The target is a general stress protein from Polyangiaceae, with the sequence: MAKDGNGHAAAMRKLRRLVKGIRVAMMTTTTEDGTLHSRPMATSEALDEDGALWFFTSAETEKVREINADHHVNVAYSDPENDRYVSITGMARVVRNKEKMQKLWSPMLRIWFPRGLDEPDIALLRVEVERAEYWDPSAGLLSAIVSRVRSAVTGNPGFPARHGRIDLRPEEETQRAA

The starting design is a 64-residue minibinder, with the sequence: MREFTDAEYAELREQLLRIFQRGLPVNARDAYEYLKRRIPDIVSDISYDDFADEVWAAAISYFS

In silico complex, binder last:
Amino acid sequence: MAKDGNGHAAAMRKLRRLVKGIRVAMMTTTTEDGTLHSRPMATSEALDEDGALWFFTSAETEKVREINADHHVNVAYSDPENDRYVSITGMARVVRNKEKMQKLWSPMLRIWFPRGLDEPDIALLRVEVERAEYWDPSAGLLSAIVSRVRSAVTGNPGFPARHGRIDLRPEEETQRAA
Amino acid sequence: MREFTDAEYAELREQLLRIFQRGLPVNARDAYEYLKRRIPDIVSDISYDDFADEVWAAAISYFS
């Protein structure tokens, strides 16, 4: 039985649930000399309909220069209170689309962008998600129950968290590699 | 949440800059309570959830 495209949509829904409610992520970029640089980023939209993450930024920052030179980024979400962690591999690009900016605009961004969307350096970062790795104890509740029962019966330690991988790369890329 | 004036946005920005310069509050809740004391006419009109999600999260990103 073929699963017609439901696998990709289900993967996106799962990733969206994993990062829901985690506003700030650490974004890692590659510096000019090949080292890694990270900073916190507030997510404006997590996993739109096309599987992208969106962030407001000033275009005149070191992170934007680094992204323009090397689009590969990692975006990491952490929720220690719930033992949830998500590591996202993707490609970042600077976007200056006024329609998208208006859709994502929040009035409180005027604290940092006093002229709103008329700020000359305002921009978006769009991260196209390729892959994710996650640790989430709430995933697989039934599996967590079975693990605790096995530990009590066998004496083996159970798992506190489910670990998994999500691949959102286009099918064209995987076919080309084959 | 009501509309805020340009002056009120500027006051919020100034107070947030002072917090990050001095390093006083270390989380959204402590910052919210601090700002309620300093600028109550503004912060009384912002729920904690809106503050944490819209104001504090953006401040962290802005200062990165």

The site includes a helical stretch of the target from Pro107 to Trp112, rich in nonpolar side chains, and neighbouring strand and loop residues such as Arg23, Pro40 and Ala42. The binder's first helix lies against the helical stretch, while its fourth helix spans both regions. Each variant is made from, and compared with, the best design so far, called the parent. All structures and outcomes are computed predictions, and none comes from an experiment.

The variant with phenylalanine in place of Tyr9 and lysine in place of Ala52 shows better predicted binding. In the first helix, Tyr9 hydrogen bonds to the backbone of target Pro107. Phenylalanine gives up that bond but stays against the target's Pro107, Met108 and Arg110 and adds Ile111, suggesting that a plain aromatic ring suits this patch. Position 52, in the fourth helix, has no lasting target contact either way, although its contribution cannot be excluded. Both substitutions are carried forward.

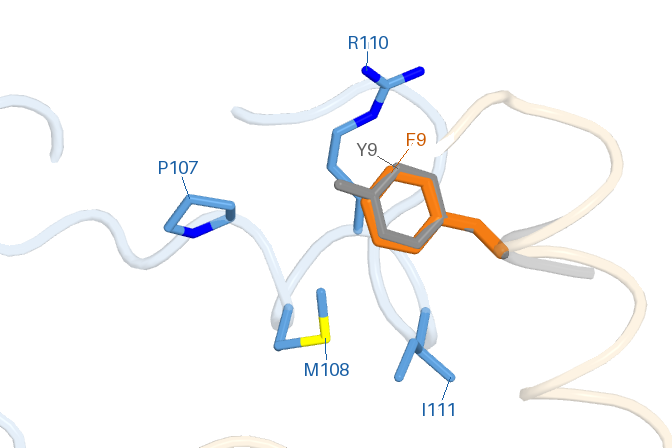
Phenylalanine (orange) in place of Tyr9 (gray), with the target's Pro107, Met108, Arg110 and Ile111 in blue. Throughout, dashed lines are the polar contacts of just the one model drawn; the text goes by what most predictions agree on, which may be fewer bonds.

On my reading, arginine in place of Leu12 with valine in place of Asp53 is a large loss for predicted binding. Leu12, in the first helix, rests on target Ile111, whereas the charged arginine finds no stable partner. In the fourth helix, valine touches target Arg23 but lacks the backbone hydrogen bond of Asp53. The binder's Phe4 and Phe9 also leave target Met108, and new contacts elsewhere apparently fail to compensate.

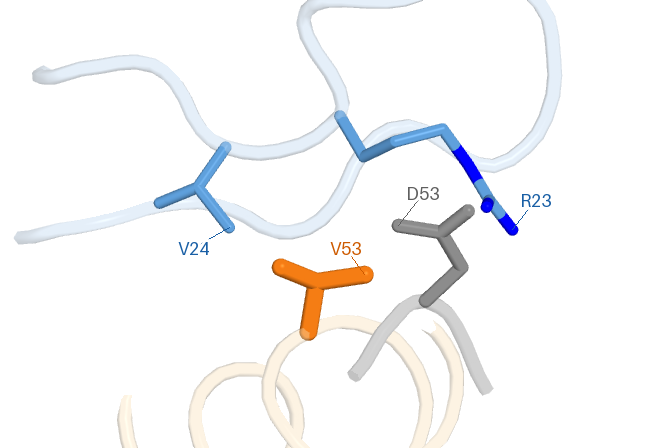
Valine in place of Asp53, beside the target's Arg23 and Val24.

When leucine is put in place of Ala58 and phenylalanine in place of Tyr62, binding is predicted to strengthen. Both sit in the fourth helix. Ala58 only grazes the target, while leucine reaches its Met108, Leu109 and Trp112. Phe62 keeps the tyrosine's contact with target Trp112 and adds Phe56, Thr57 and Phe113. Fuller burial of nonpolar surface is a plausible explanation at either position, and the pair passes into the new parent.

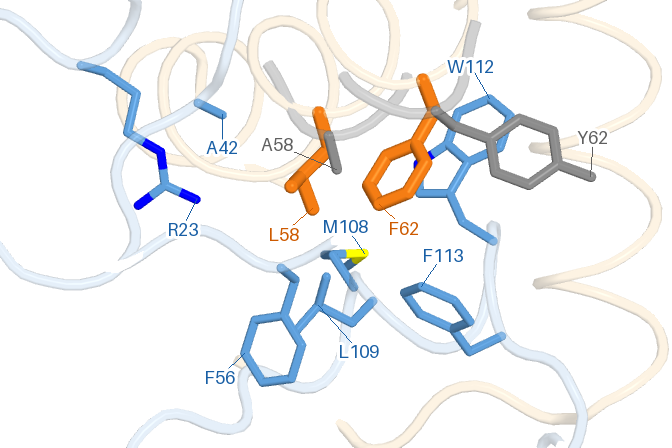
Leucine in place of Ala58 and phenylalanine in place of Tyr62, among target residues including Phe56, Met108, Leu109, Trp112 and Phe113.

The variant with alanine in place of Arg13 and phenylalanine in place of Leu16 shows poorer predicted binding. Alanine cannot supply the arginine's hydrogen bond to the backbone of target Ile111, and Phe16 keeps target Trp112 but loses Ile111. The first helix thus seems to loosen its hold on Ile111 from both positions.

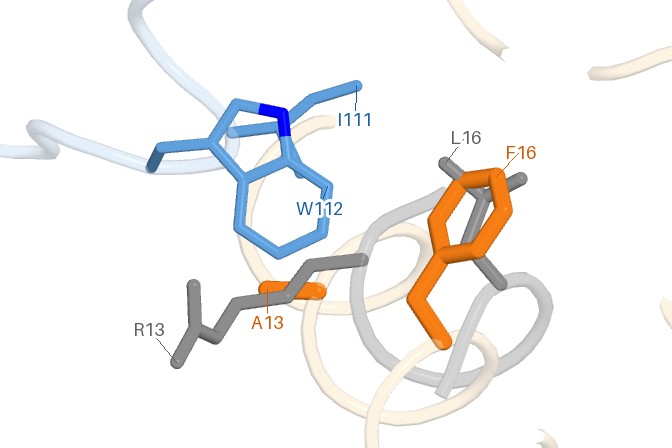
Alanine in place of Arg13 and phenylalanine in place of Leu16, with the target's Ile111 and Trp112.

I read isoleucine in place of Phe4 with glutamate in place of Asp53 as a large loss for modelled binding. Ile4, in the N-terminal loop, still meets target Met108, and Glu53 retains the backbone hydrogen bond to target Arg23. Further along, binder Ser61 loses its hydrogen bond and packing with target Ala42, but the contacts hardly explain so large a decline.

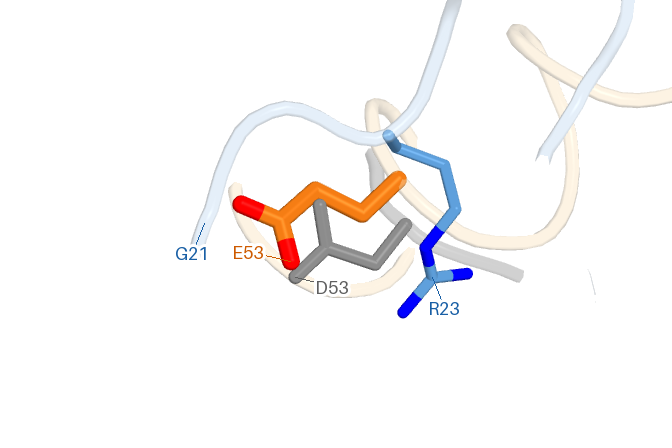
Glutamate in place of Asp53, near the target's Gly21 and Arg23.

With methionine in place of Val55 and tyrosine in place of Ala57, binding is expected to weaken sharply. Met55 adds target Ile111 to the valine's contact with Met108, and position 57 moves from the target's Arg23 to its Val24 and Pro40. Meanwhile the binder's Leu58, Ser61 and Ser64 each lose packing, as though the extra bulk unseats the fourth helix.

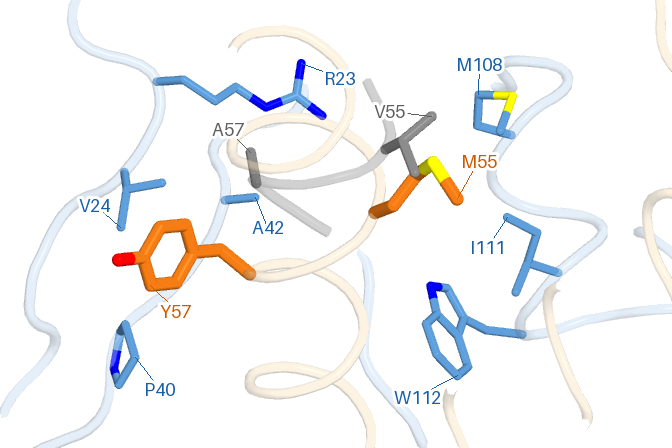
Methionine in place of Val55 and tyrosine in place of Ala57, with target residues including Arg23, Val24, Pro40, Met108 and Ile111.

The variant with valine in place of Phe4 and glutamate in place of Phe9 shows far poorer predicted binding. In the parent both rings lie on target Met108, and a smaller side chain together with a charged one probably covers it badly. The variant cannot be placed reliably on the target, so its contacts are unknown.

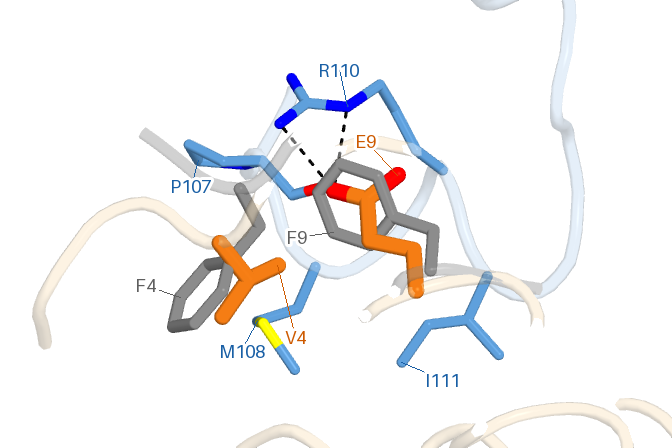
Valine in place of Phe4 and glutamate in place of Phe9, with the target's Pro107, Met108, Arg110 and Ile111.

As I see it, asparagine in place of Glu54 with leucine in place of Ile60 makes little difference to predicted binding. Asparagine keeps the contact with target Met108 but forfeits a salt bridge to target Arg23 and a hydrogen bond to target Ser106. Leu60, later in the fourth helix, stays on target Pro40 and adds Val24. Either those polar bonds matter little or the leucine offsets their loss. The parent is retained.

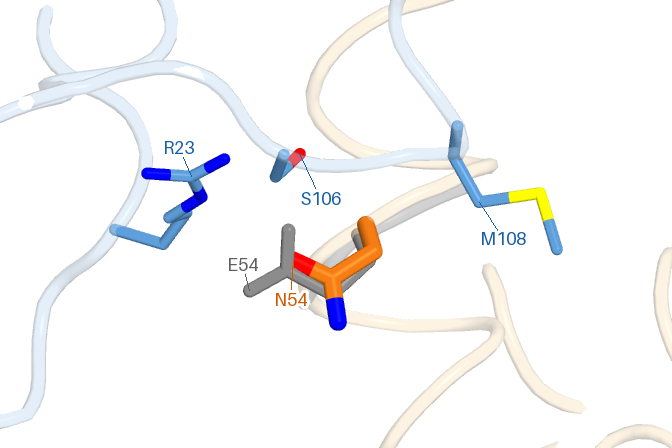
Asparagine in place of Glu54, with the target's Arg23, Ser106 and Met108.

When phenylalanine stands in place of Val55 and glutamine in place of Ile60, binding is predicted to weaken greatly. Phe55 reaches target Ile111 as well as Met108, but may be too large for the space. The polar glutamine only brushes target Pro40, whose nonpolar ring is probably better matched by isoleucine.

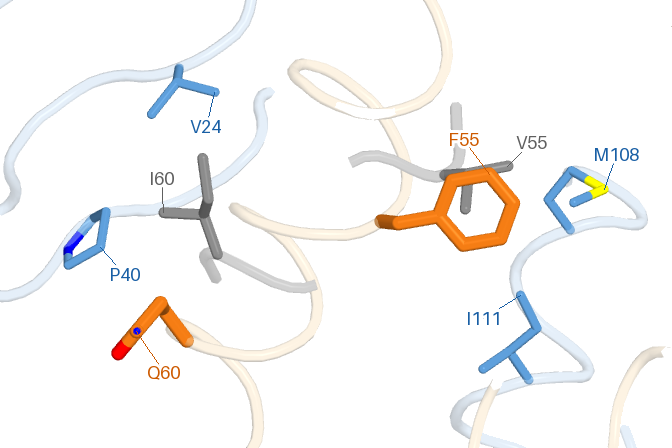
Phenylalanine in place of Val55 and glutamine in place of Ile60, with the target's Val24, Pro40, Met108 and Ile111.

I take alanine in place of Pro25 with leucine in place of Ile60 to be a gain for predicted binding. Position 25 lies in a binder loop with no persistent target contact, and leucine rests on target Pro40 as isoleucine does. The contacts therefore leave the gain unexplained, though a subtly better fit or an altered loop is possible. Both substitutions enter the parent.

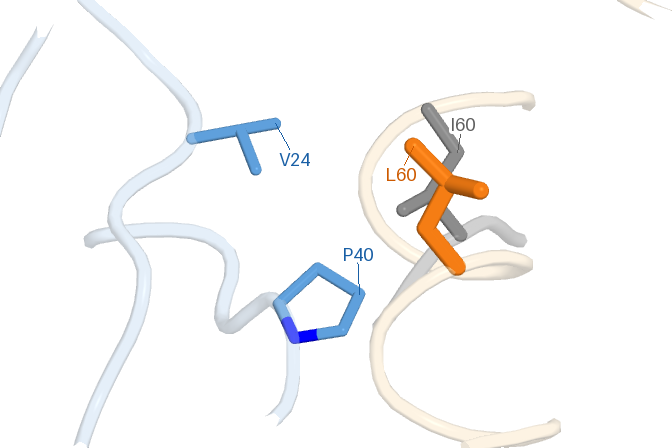
Leucine in place of Ile60, beside the target's Val24 and Pro40.

The variant with valine in place of Phe4 and tryptophan in place of Val55 shows much poorer computed binding. Both parent residues touch target Met108, so shrinking one while greatly enlarging the other may spoil the fit around it. No dependable bound arrangement emerges against which to check this.

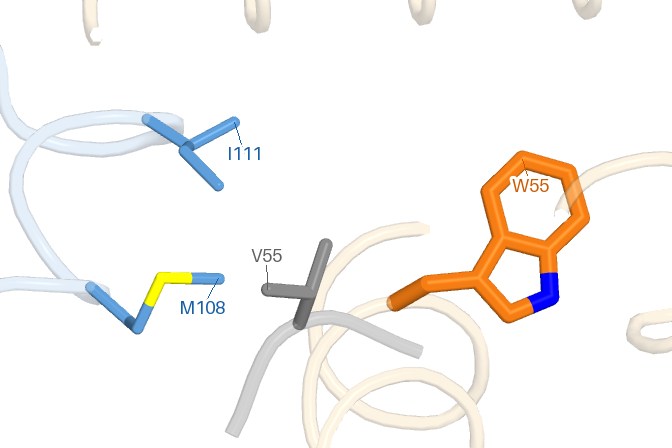
Tryptophan in place of Val55, with the target's Met108 and Ile111.

In my view, arginine in place of Glu54 with tryptophan in place of Leu60 is a heavy loss for predicted binding. Arg54 still touches target Met108, but loses the bonds to target Arg23 and Ser106 and may be repelled by Arg23. The bulky Trp60 remains on target Pro40, while binder Ser64 leaves that proline and binder Phe62 leaves target Phe56.

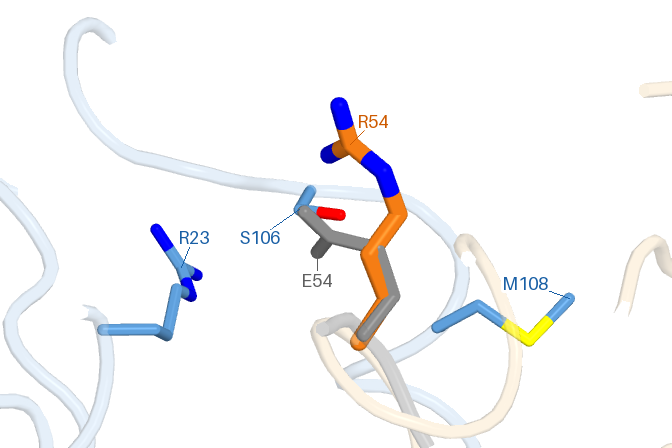
Arginine in place of Glu54, with the target's Arg23, Ser106 and Met108.

With isoleucine in place of Ala57 and proline in place of Ala59, the hold on the target is expected to weaken markedly. Position 57 exchanges target Arg23 for Val24. Pro59 keeps the contact with target Trp112, but proline lacks the backbone hydrogen that a helix uses for bonding. Distortion of the fourth helix could explain why binder Phe62 loses target Thr57 and binder Ser64 loses target Pro40.

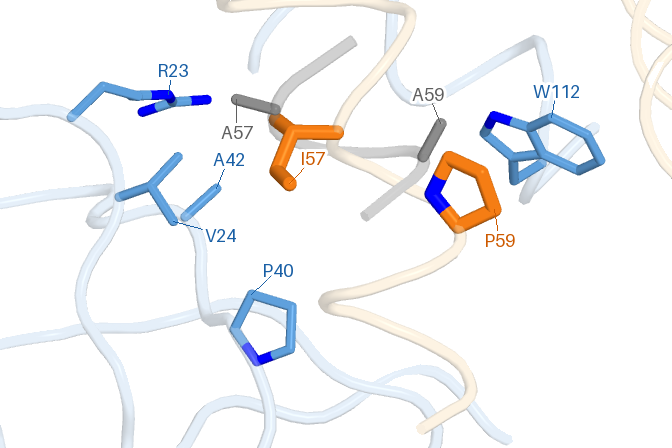
Isoleucine in place of Ala57 and proline in place of Ala59, with the target's Arg23, Val24, Pro40, Ala42 and Trp112.

The variant with lysine in place of Phe4 and leucine in place of Asp53 shows far poorer modelled binding. It puts a charge where a ring covers target Met108, and removes an acidic residue beside target Arg23. Either could be unfavourable, but the complex is too uncertain for new contacts to be assigned.

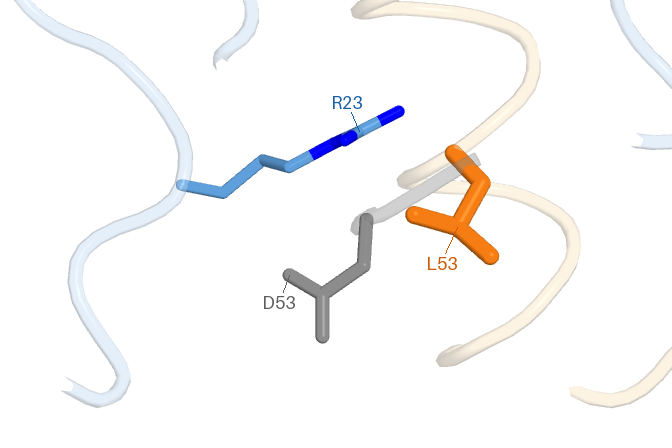
Leucine in place of Asp53 near the target's Arg23, with the variant superimposed on the parent's pose.

I regard valine in place of Phe4 with arginine in place of Glu54 as a large loss for predicted binding. Both parent residues meet target Met108, and the glutamate also pairs with target Arg23. Reduced packing and charge repulsion are reasonable suspects, although this variant also lacks a trustworthy position on the target.

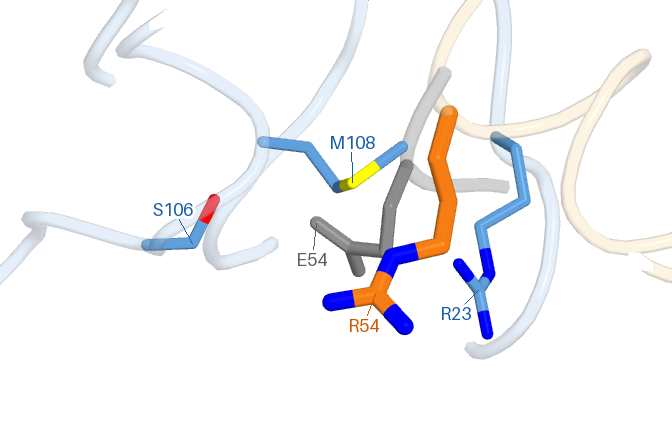
Arginine in place of Glu54, shown with the target's Arg23, Ser106 and Met108.

When isoleucine is put in place of both Phe4 and Phe62, binding is predicted to fall steeply. Ile4 scarcely reaches target Met108. Ile62 keeps the target's Trp112 and Phe113 and gains backbone hydrogen bonds with its Ser58 and Lys63, but loses its Phe56 and Thr57. The new bonds seem a poor exchange for the broad packing of the aromatic rings.

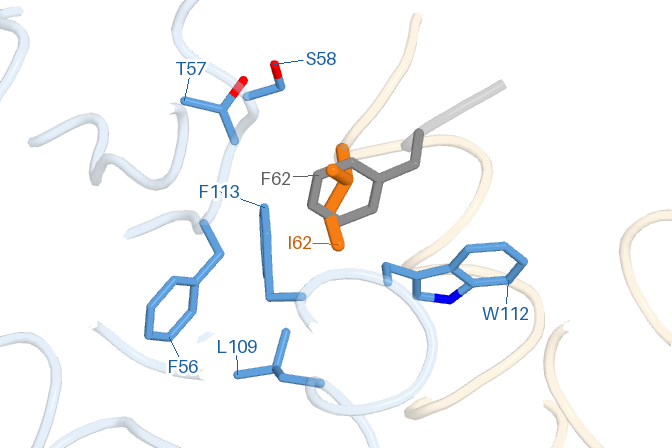
Isoleucine in place of Phe62, among the target's Phe56, Thr57, Ser58, Leu109, Trp112 and Phe113.

The variant with isoleucine in place of Leu16 and tryptophan in place of Ser61 shows much poorer predicted binding. Ile16 loses target Ile111. Trp61 gives up the serine's hydrogen bond to the backbone of target Ala42, bonds to that of target Phe56, and lies against the target's Phe56, Thr57 and Phe113. Binder Phe62 loses those very partners, so the tryptophan appears to displace its neighbour.

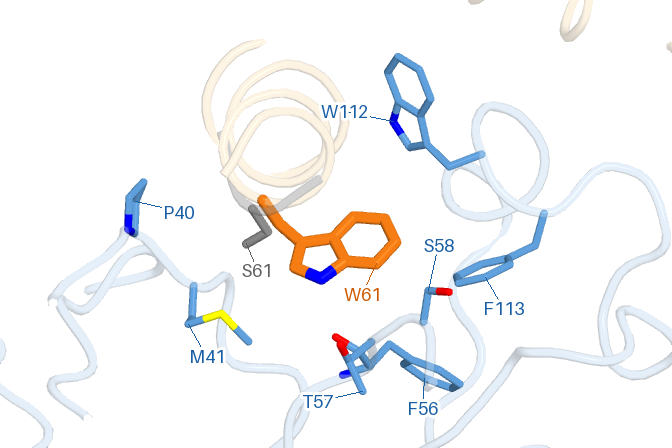
Tryptophan in place of Ser61, with target residues including Met41, Phe56, Thr57 and Phe113.

On my reading, leucine in place of Val55 with tryptophan in place of Ala59 is a large loss for computed binding. Leu55 adds packing against target Ile111 and a backbone hydrogen bond to target Trp112, which Trp59 touches as alanine does. However, binder Leu58 leaves target Met108 and binder Ser64 leaves target Pro40, again suggesting that bulk shifts the fourth helix.

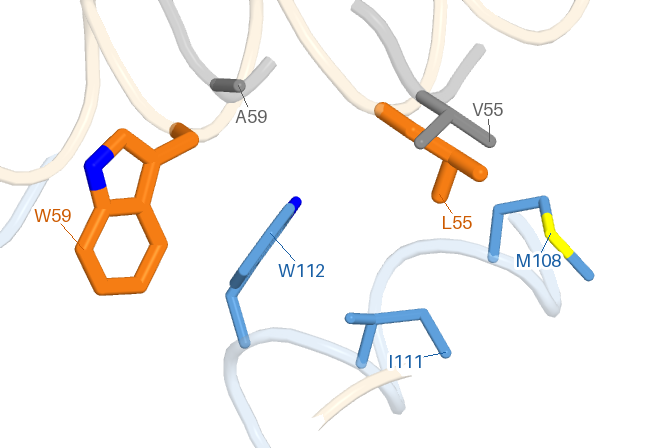
Leucine in place of Val55 and tryptophan in place of Ala59, with the target's Met108, Ile111 and Trp112.

The best design carries Phe9, Ala25, Lys52, Leu58, Leu60 and Phe62. It is predicted to bind far better than the starting design, through a confidently modelled interface, and its sequence is: MREFTDAEFAELREQLLRIFQRGLAVNARDAYEYLKRRIPDIVSDISYDDFKDEVWALALSFFS

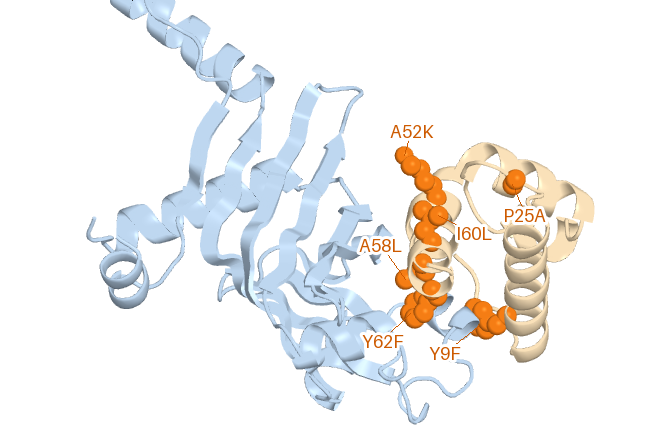
The whole final complex, with the target in pale blue, the binder in pale orange and side chains that differ from the start as orange spheres.

The predictions favour a binder that covers the target's Met108, Ile111 and Trp112 with closely fitted nonpolar side chains. These are phenylalanine at binder positions 4, 9 and 62 and leucine at 12, 16 and 58, with Phe62 extending to the target's Phe56 and Phe113, and Leu60 covering target Pro40. Around this core, the favoured design keeps Arg13 beside target Ile111, Ser61 bonded to the backbone of target Ala42, and Asp53 and Glu54 facing target Arg23, although asparagine at 54 is tolerated alongside Leu60.

Because the substitutions come in pairs, preferences at single positions remain inferences. With that reservation, the predictions argue against replacing binder Phe4 or Asp53, placing a charge at 9 or 12, reversing the charge at 54, or putting a polar or very bulky residue at 60. They favour a fourth helix free of proline that keeps Val55, Ala57, Ala59 and Ser61 small, since larger side chains there often gain contacts of their own while their neighbours lose theirs.